Tuning an antibody Fv against a DUF2141 protein

The starting design is an antibody Fv that sits mostly on loops of a DUF2141 domain-containing protein from Putridiphycobacter roseus. All structures and binding effects here are computed, and none has been measured in a lab.

Target: MSLSFGQLKGEIATDKRPLLQPFDFEIVGSKNAILVFNITVNEKGDVVTCELDKMATTGYSTPNMVKGKNKIKAELKFVADTMYPQFHRGTVTITVQKAD

Starting design: VH: EVQLQESGPSLVKPSQTLSLTCSVTGDSIALRRSSWIRKFPGNKLEYMGYIDYDGDTYYHPSLKSRISITRDTSKNQYYLQLNSVTTEDTATYYCASRSGLVWGAGTTVTVSS VL: DIVLTQSPATLSVTPGDSVSLSCRASQSVSNRLHWYQQKSHESPRLLIKYASTLLSGIPSRFSGSGSGTDFTLSINSVETEDFGMYFCQQSYDNPFTFGGGTKLEIK

Binder residues carry H: for the heavy chain or L: for the light chain, and target residues have no prefix. Numbering runs sequentially along each chain.

On the heavy side, H:D54 and H:D56 form salt bridges with K16, while H:Y53 lies against L3, K16 and P18. H:R32 pairs with D81 and hydrogen bonds to the A80 backbone. On the light side, L:R32 pairs with E11 and D15, and L:K49 with E43. L:Y50 rests on Y84 and P85 and bonds to the backbone of M83, a residue also touched by H:S99, L:H34 and L:L46.

Trial 1. Swapping D to F at position H:52, in CDR-H2, raises predicted affinity. The aspartate only grazes K16, whereas the phenyl ring packs against it, plausibly using the greasy stretch of the lysine side chain. L:K49 loses its bond to the Y84 backbone, but this variant still becomes the current lead.

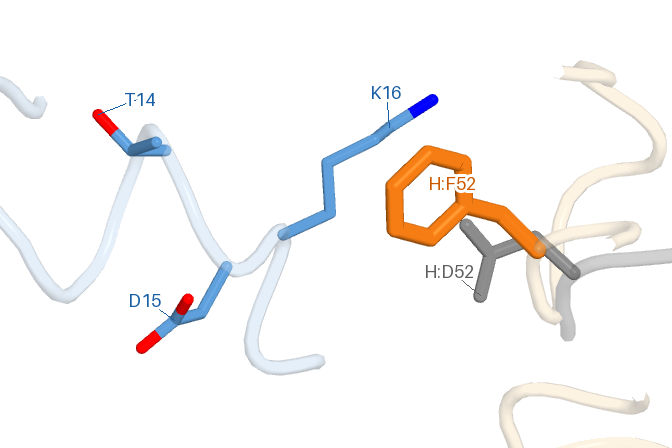
D to F at position H:52 beside T14, D15 and K16, with the old side chain gray, the new one orange and target residues blue. Throughout, dashed lines are the polar contacts of just the one model drawn; a bond that most other predictions lack is treated as absent in the text.

Trial 2. R to Y at position H:32, with K to R at position L:49, scores far below the current lead. The CDR-H1 tyrosine hydrogen bonds to D81 and touches M83, but gives up the salt bridge and the A80 bond. The framework arginine keeps the E43 pairing, while L:H34 and L:L46 lose M83. The missing charge beside D81 is a likely cost, though neither swap is tested alone.

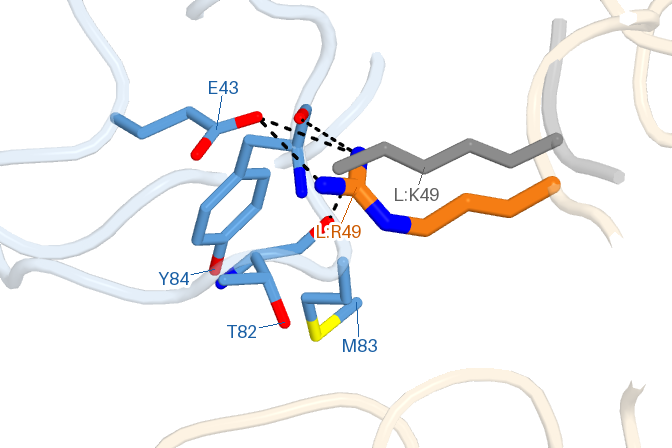
K to R at position L:49, with E43, T82, M83 and Y84.

Trial 3. L to I at position H:31, in CDR-H1, leaves predicted affinity about level. Leucine brushes P18 and V79, and its isomer settles more closely on V79. That small hydrophobic adjustment seems to buy little, and it is not kept.

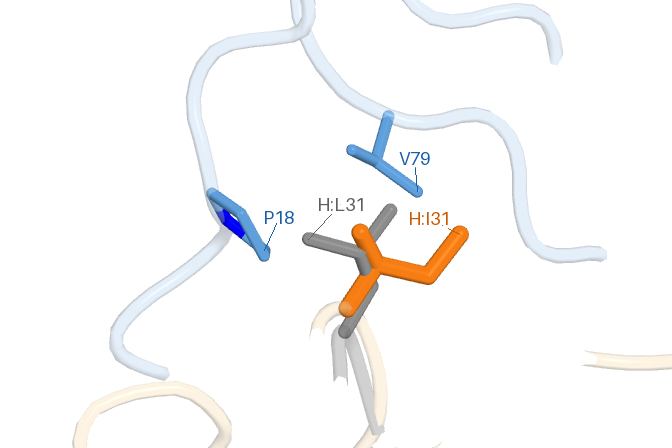
L to I at position H:31, near P18 and V79.

Trial 4. With Y to T at position H:53 and D to L at position H:56, predicted affinity falls sharply. In the current lead, these CDR-H2 residues cover K16 and P18 and offer K16 a negative charge. The variant cannot be placed reliably, so its contacts are unknown, but shrinking the ring and removing the acid could both loosen the hold on K16.

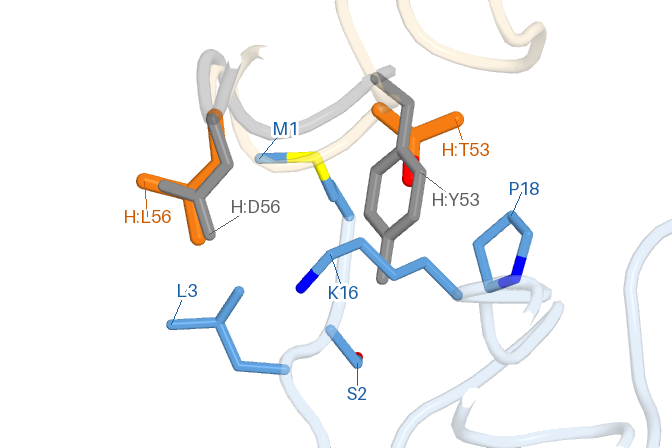
Y to T at position H:53 and D to L at position H:56, with L3, K16 and P18.

Trial 5. D to Y at position H:56 plus Y to W at position L:50 lands far below the current lead. No dependable binding arrangement emerges. Tyrosine cannot reproduce the salt bridge to K16, and tryptophan may be too bulky where CDR-L2 meets M83, Y84 and P85. Either could be responsible.

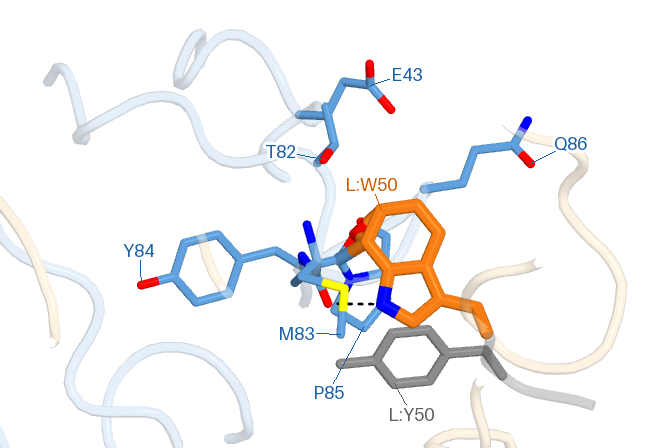
Y to W at position L:50, with E43 and the stretch from T82 to Q86.

Trial 6. Combining Y to E at position H:53 with S to Y at position H:99 lowers predicted affinity. The glutamate keeps P18 and bonds to Y84, but no longer lies against K16. The CDR-H3 tyrosine retains M83 and adds Y84 and a bond to the D15 backbone. These gains may fail to repay the lost K16 packing and the loss of contact between L:H34 and M83.

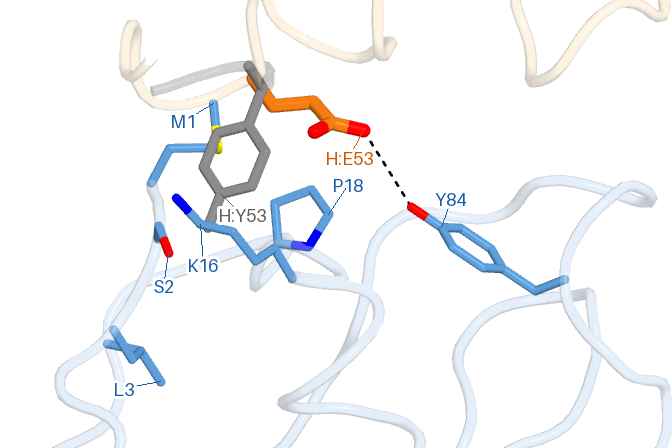
Y to E at position H:53, with K16, P18 and Y84.

Trial 7. R to F at position H:32 and Y to D at position L:50 send predicted affinity steeply down. The modelled complex is too uncertain to read. Chemically, phenylalanine cannot replace arginine's polar bonds to A80 and D81, and aspartate lacks the ring that covers Y84 and P85.

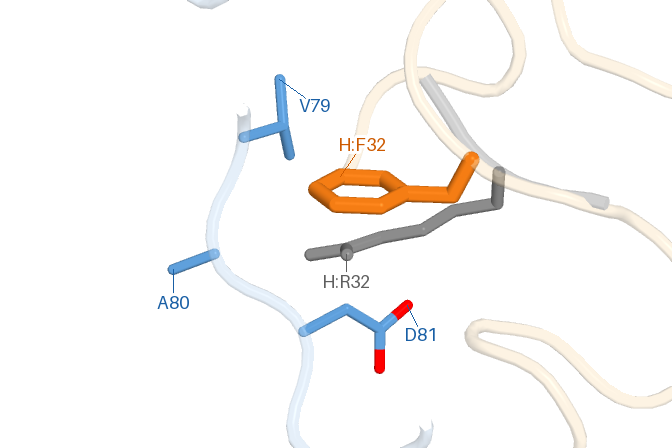
R to F at position H:32, beside V79, A80 and D81.

Trial 8. Pairing R to H at position H:32 with D to I at position H:54 scores far below the current lead. The old residues form salt bridges with D81 and K16, respectively. There is no trustworthy placement for the new ones, but a mostly neutral histidine and a nonpolar isoleucine would probably forfeit both pairings.

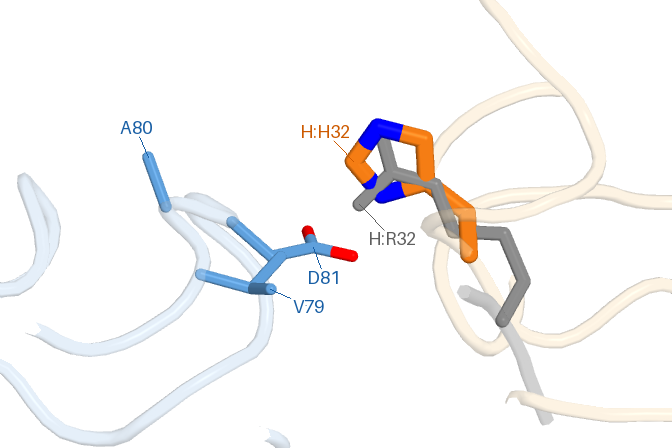
R to H at position H:32, beside V79, A80 and D81.

Trial 9. With Y to H at position H:53 and R to H at position H:98, predicted affinity rises, giving a new current lead. H:H53 preserves the packing on K16 and P18 and adds a hydrogen bond to the K16 backbone. In CDR-H3, H:H98 still touches D81 but lacks arginine's salt bridge. Nearby, H:R33 gains a bond to the D15 backbone and H:L31 settles on V79. The contacts point toward H:53 as the helpful swap, without isolating it.

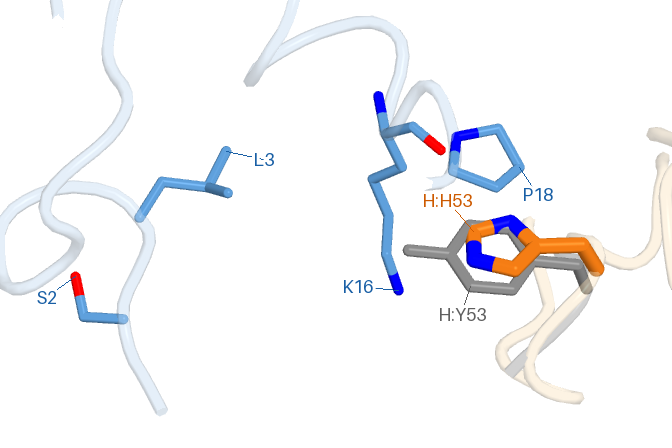
Y to H at position H:53, with S2, L3, K16 and P18.

Trial 10. R to M at position H:32, together with H to K at position H:53, cuts predicted affinity heavily. No clear pose is found. Methionine has no charge to offer D81, and lysine would trade a compact ring for a positive charge next to K16, which may repel it.

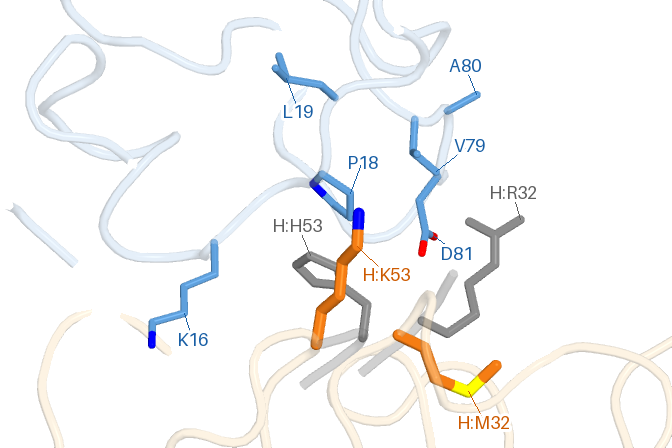
H to K at position H:53 and R to M at position H:32, with K16, P18, A80 and D81.

Trial 11. L to H at position H:101, in CDR-H3, scores about even with the current lead. Leucine packs against M83, while histidine only skims T82, and L:H34 and L:L46 also lose M83. The contacts don't explain why this costs so little. The swap is not adopted here.

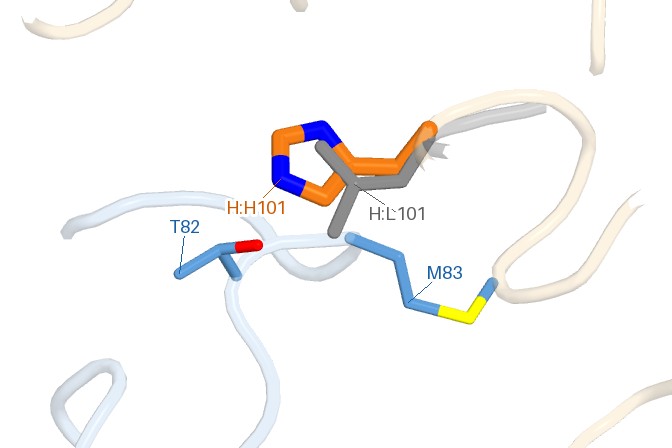
L to H at position H:101, near T82 and M83.

Trial 12. L to H at position H:101, now with D to S at position L:93, leaves predicted affinity essentially unchanged. This time histidine bonds to T82 and keeps leucine's contact with M83. Neither residue at L:93, in CDR-L3, touches the target consistently, which fits a neutral effect. The current lead stands.

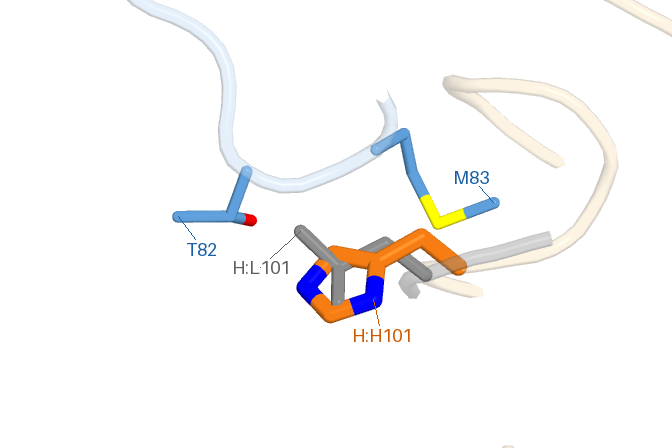
L to H at position H:101, shown against T82 and M83.

Trial 13. D to S at position H:56 with Y to D at position L:50 scores far below the current lead. Serine reduces the K16 salt bridge to a hydrogen bond. Aspartate still touches P85, but loses Y84 and the M83 backbone bond. Weakening two separate patches probably explains the size of the drop.

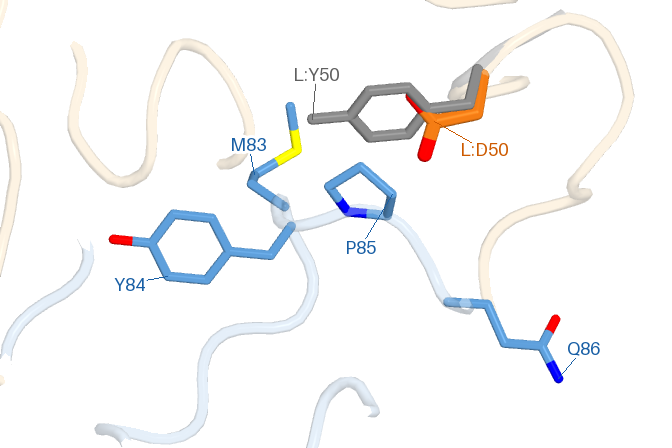
Y to D at position L:50, with M83, Y84, P85 and Q86.

Trial 14. After D to G at position H:56 and R to F at position L:32, predicted affinity plunges. The variant's position on the target is unresolved. Glycine removes an acid facing K16, and phenylalanine in CDR-L1 cannot form arginine's salt bridges with the helical E11 and D15, so lost charge pairing is a reasonable guess.

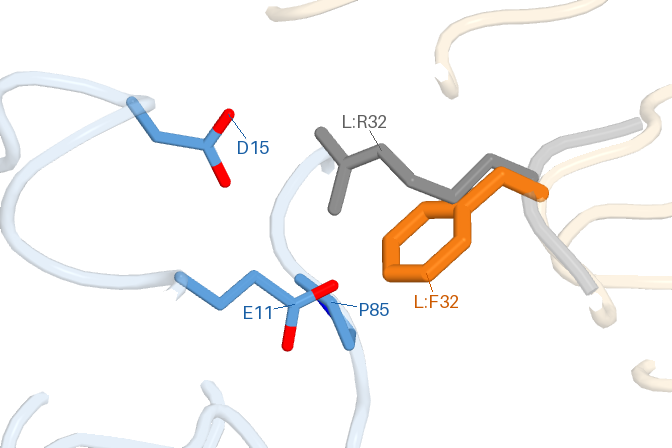
R to F at position L:32, laid onto the earlier design's pose, with E11, D15 and P85.

Trial 15. H to R at position H:98 plus L to H at position H:101 scores above the current lead and replaces it. The restored arginine packs against D81, though without its earlier salt bridge. H:H101 bonds to the T82 backbone and touches T82 and M83. Meanwhile, M83 exchanges L:H34 and L:L46 for H:R33 and H:S99. Since the H:101 swap alone is neutral in trial 11, arginine appears to help in this setting, perhaps cooperatively.

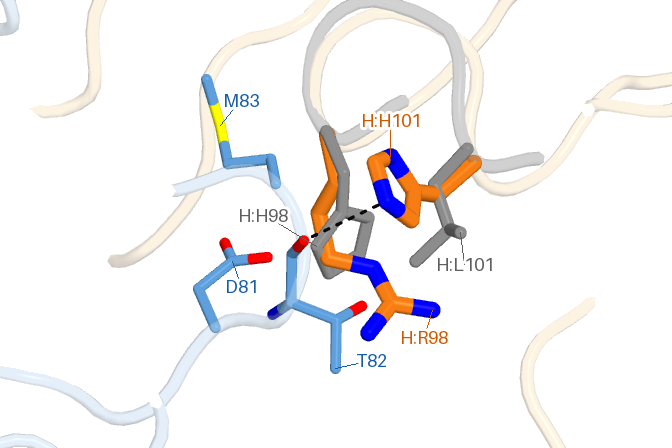
H to R at position H:98 and L to H at position H:101, with D81, T82 and M83.

The best design overall comes from trial 15. It differs from the start by H:F52, H:H53 and H:H101, with far higher predicted affinity and a confidently modelled interface.

Final design: VH: EVQLQESGPSLVKPSQTLSLTCSVTGDSIALRRSSWIRKFPGNKLEYMGYIFHDGDTYYHPSLKSRISITRDTSKNQYYLQLNSVTTEDTATYYCASRSGHVWGAGTTVTVSS VL: DIVLTQSPATLSVTPGDSVSLSCRASQSVSNRLHWYQQKSHESPRLLIKYASTLLSGIPSRFSGSGSGTDFTLSINSVETEDFGMYFCQQSYDNPFTFGGGTKLEIK

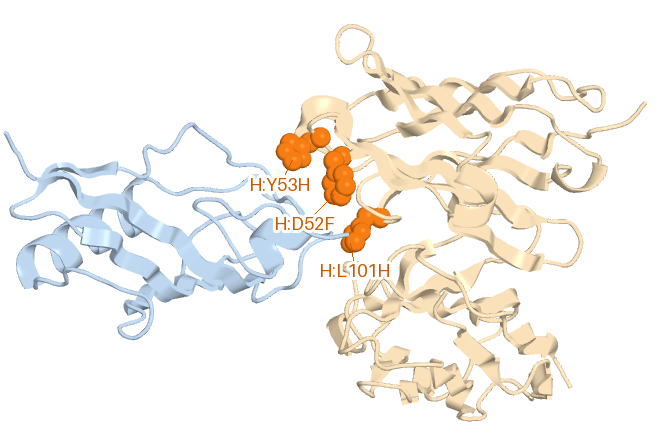
The whole final complex, with the target pale blue, the binder pale orange and side chains that differ from the start as orange spheres.

For this target, the predictions favor surrounding K16 with rings at H:52 and H:53 and acids at H:54 and H:56. Phenylalanine suits H:52, and histidine at H:53 offers both packing and a backbone bond. The favored designs also keep positive residues opposite the target's acids: H:R32 for D81, L:R32 for E11 and D15, and L:K49 for E43. Along the loop from D81 to P85, the predictions prefer tyrosine at L:50 and the combination of H:R98 with H:H101.

The changes tried at H:31 and L:93 make little difference. Avoid removing the charges at H:32, H:54, H:56 or L:32, or replacing the ring at H:53 with a nonaromatic side chain or L:Y50 with tryptophan or aspartate. Each of those warnings rests on paired swaps, so the individual costs remain uncertain.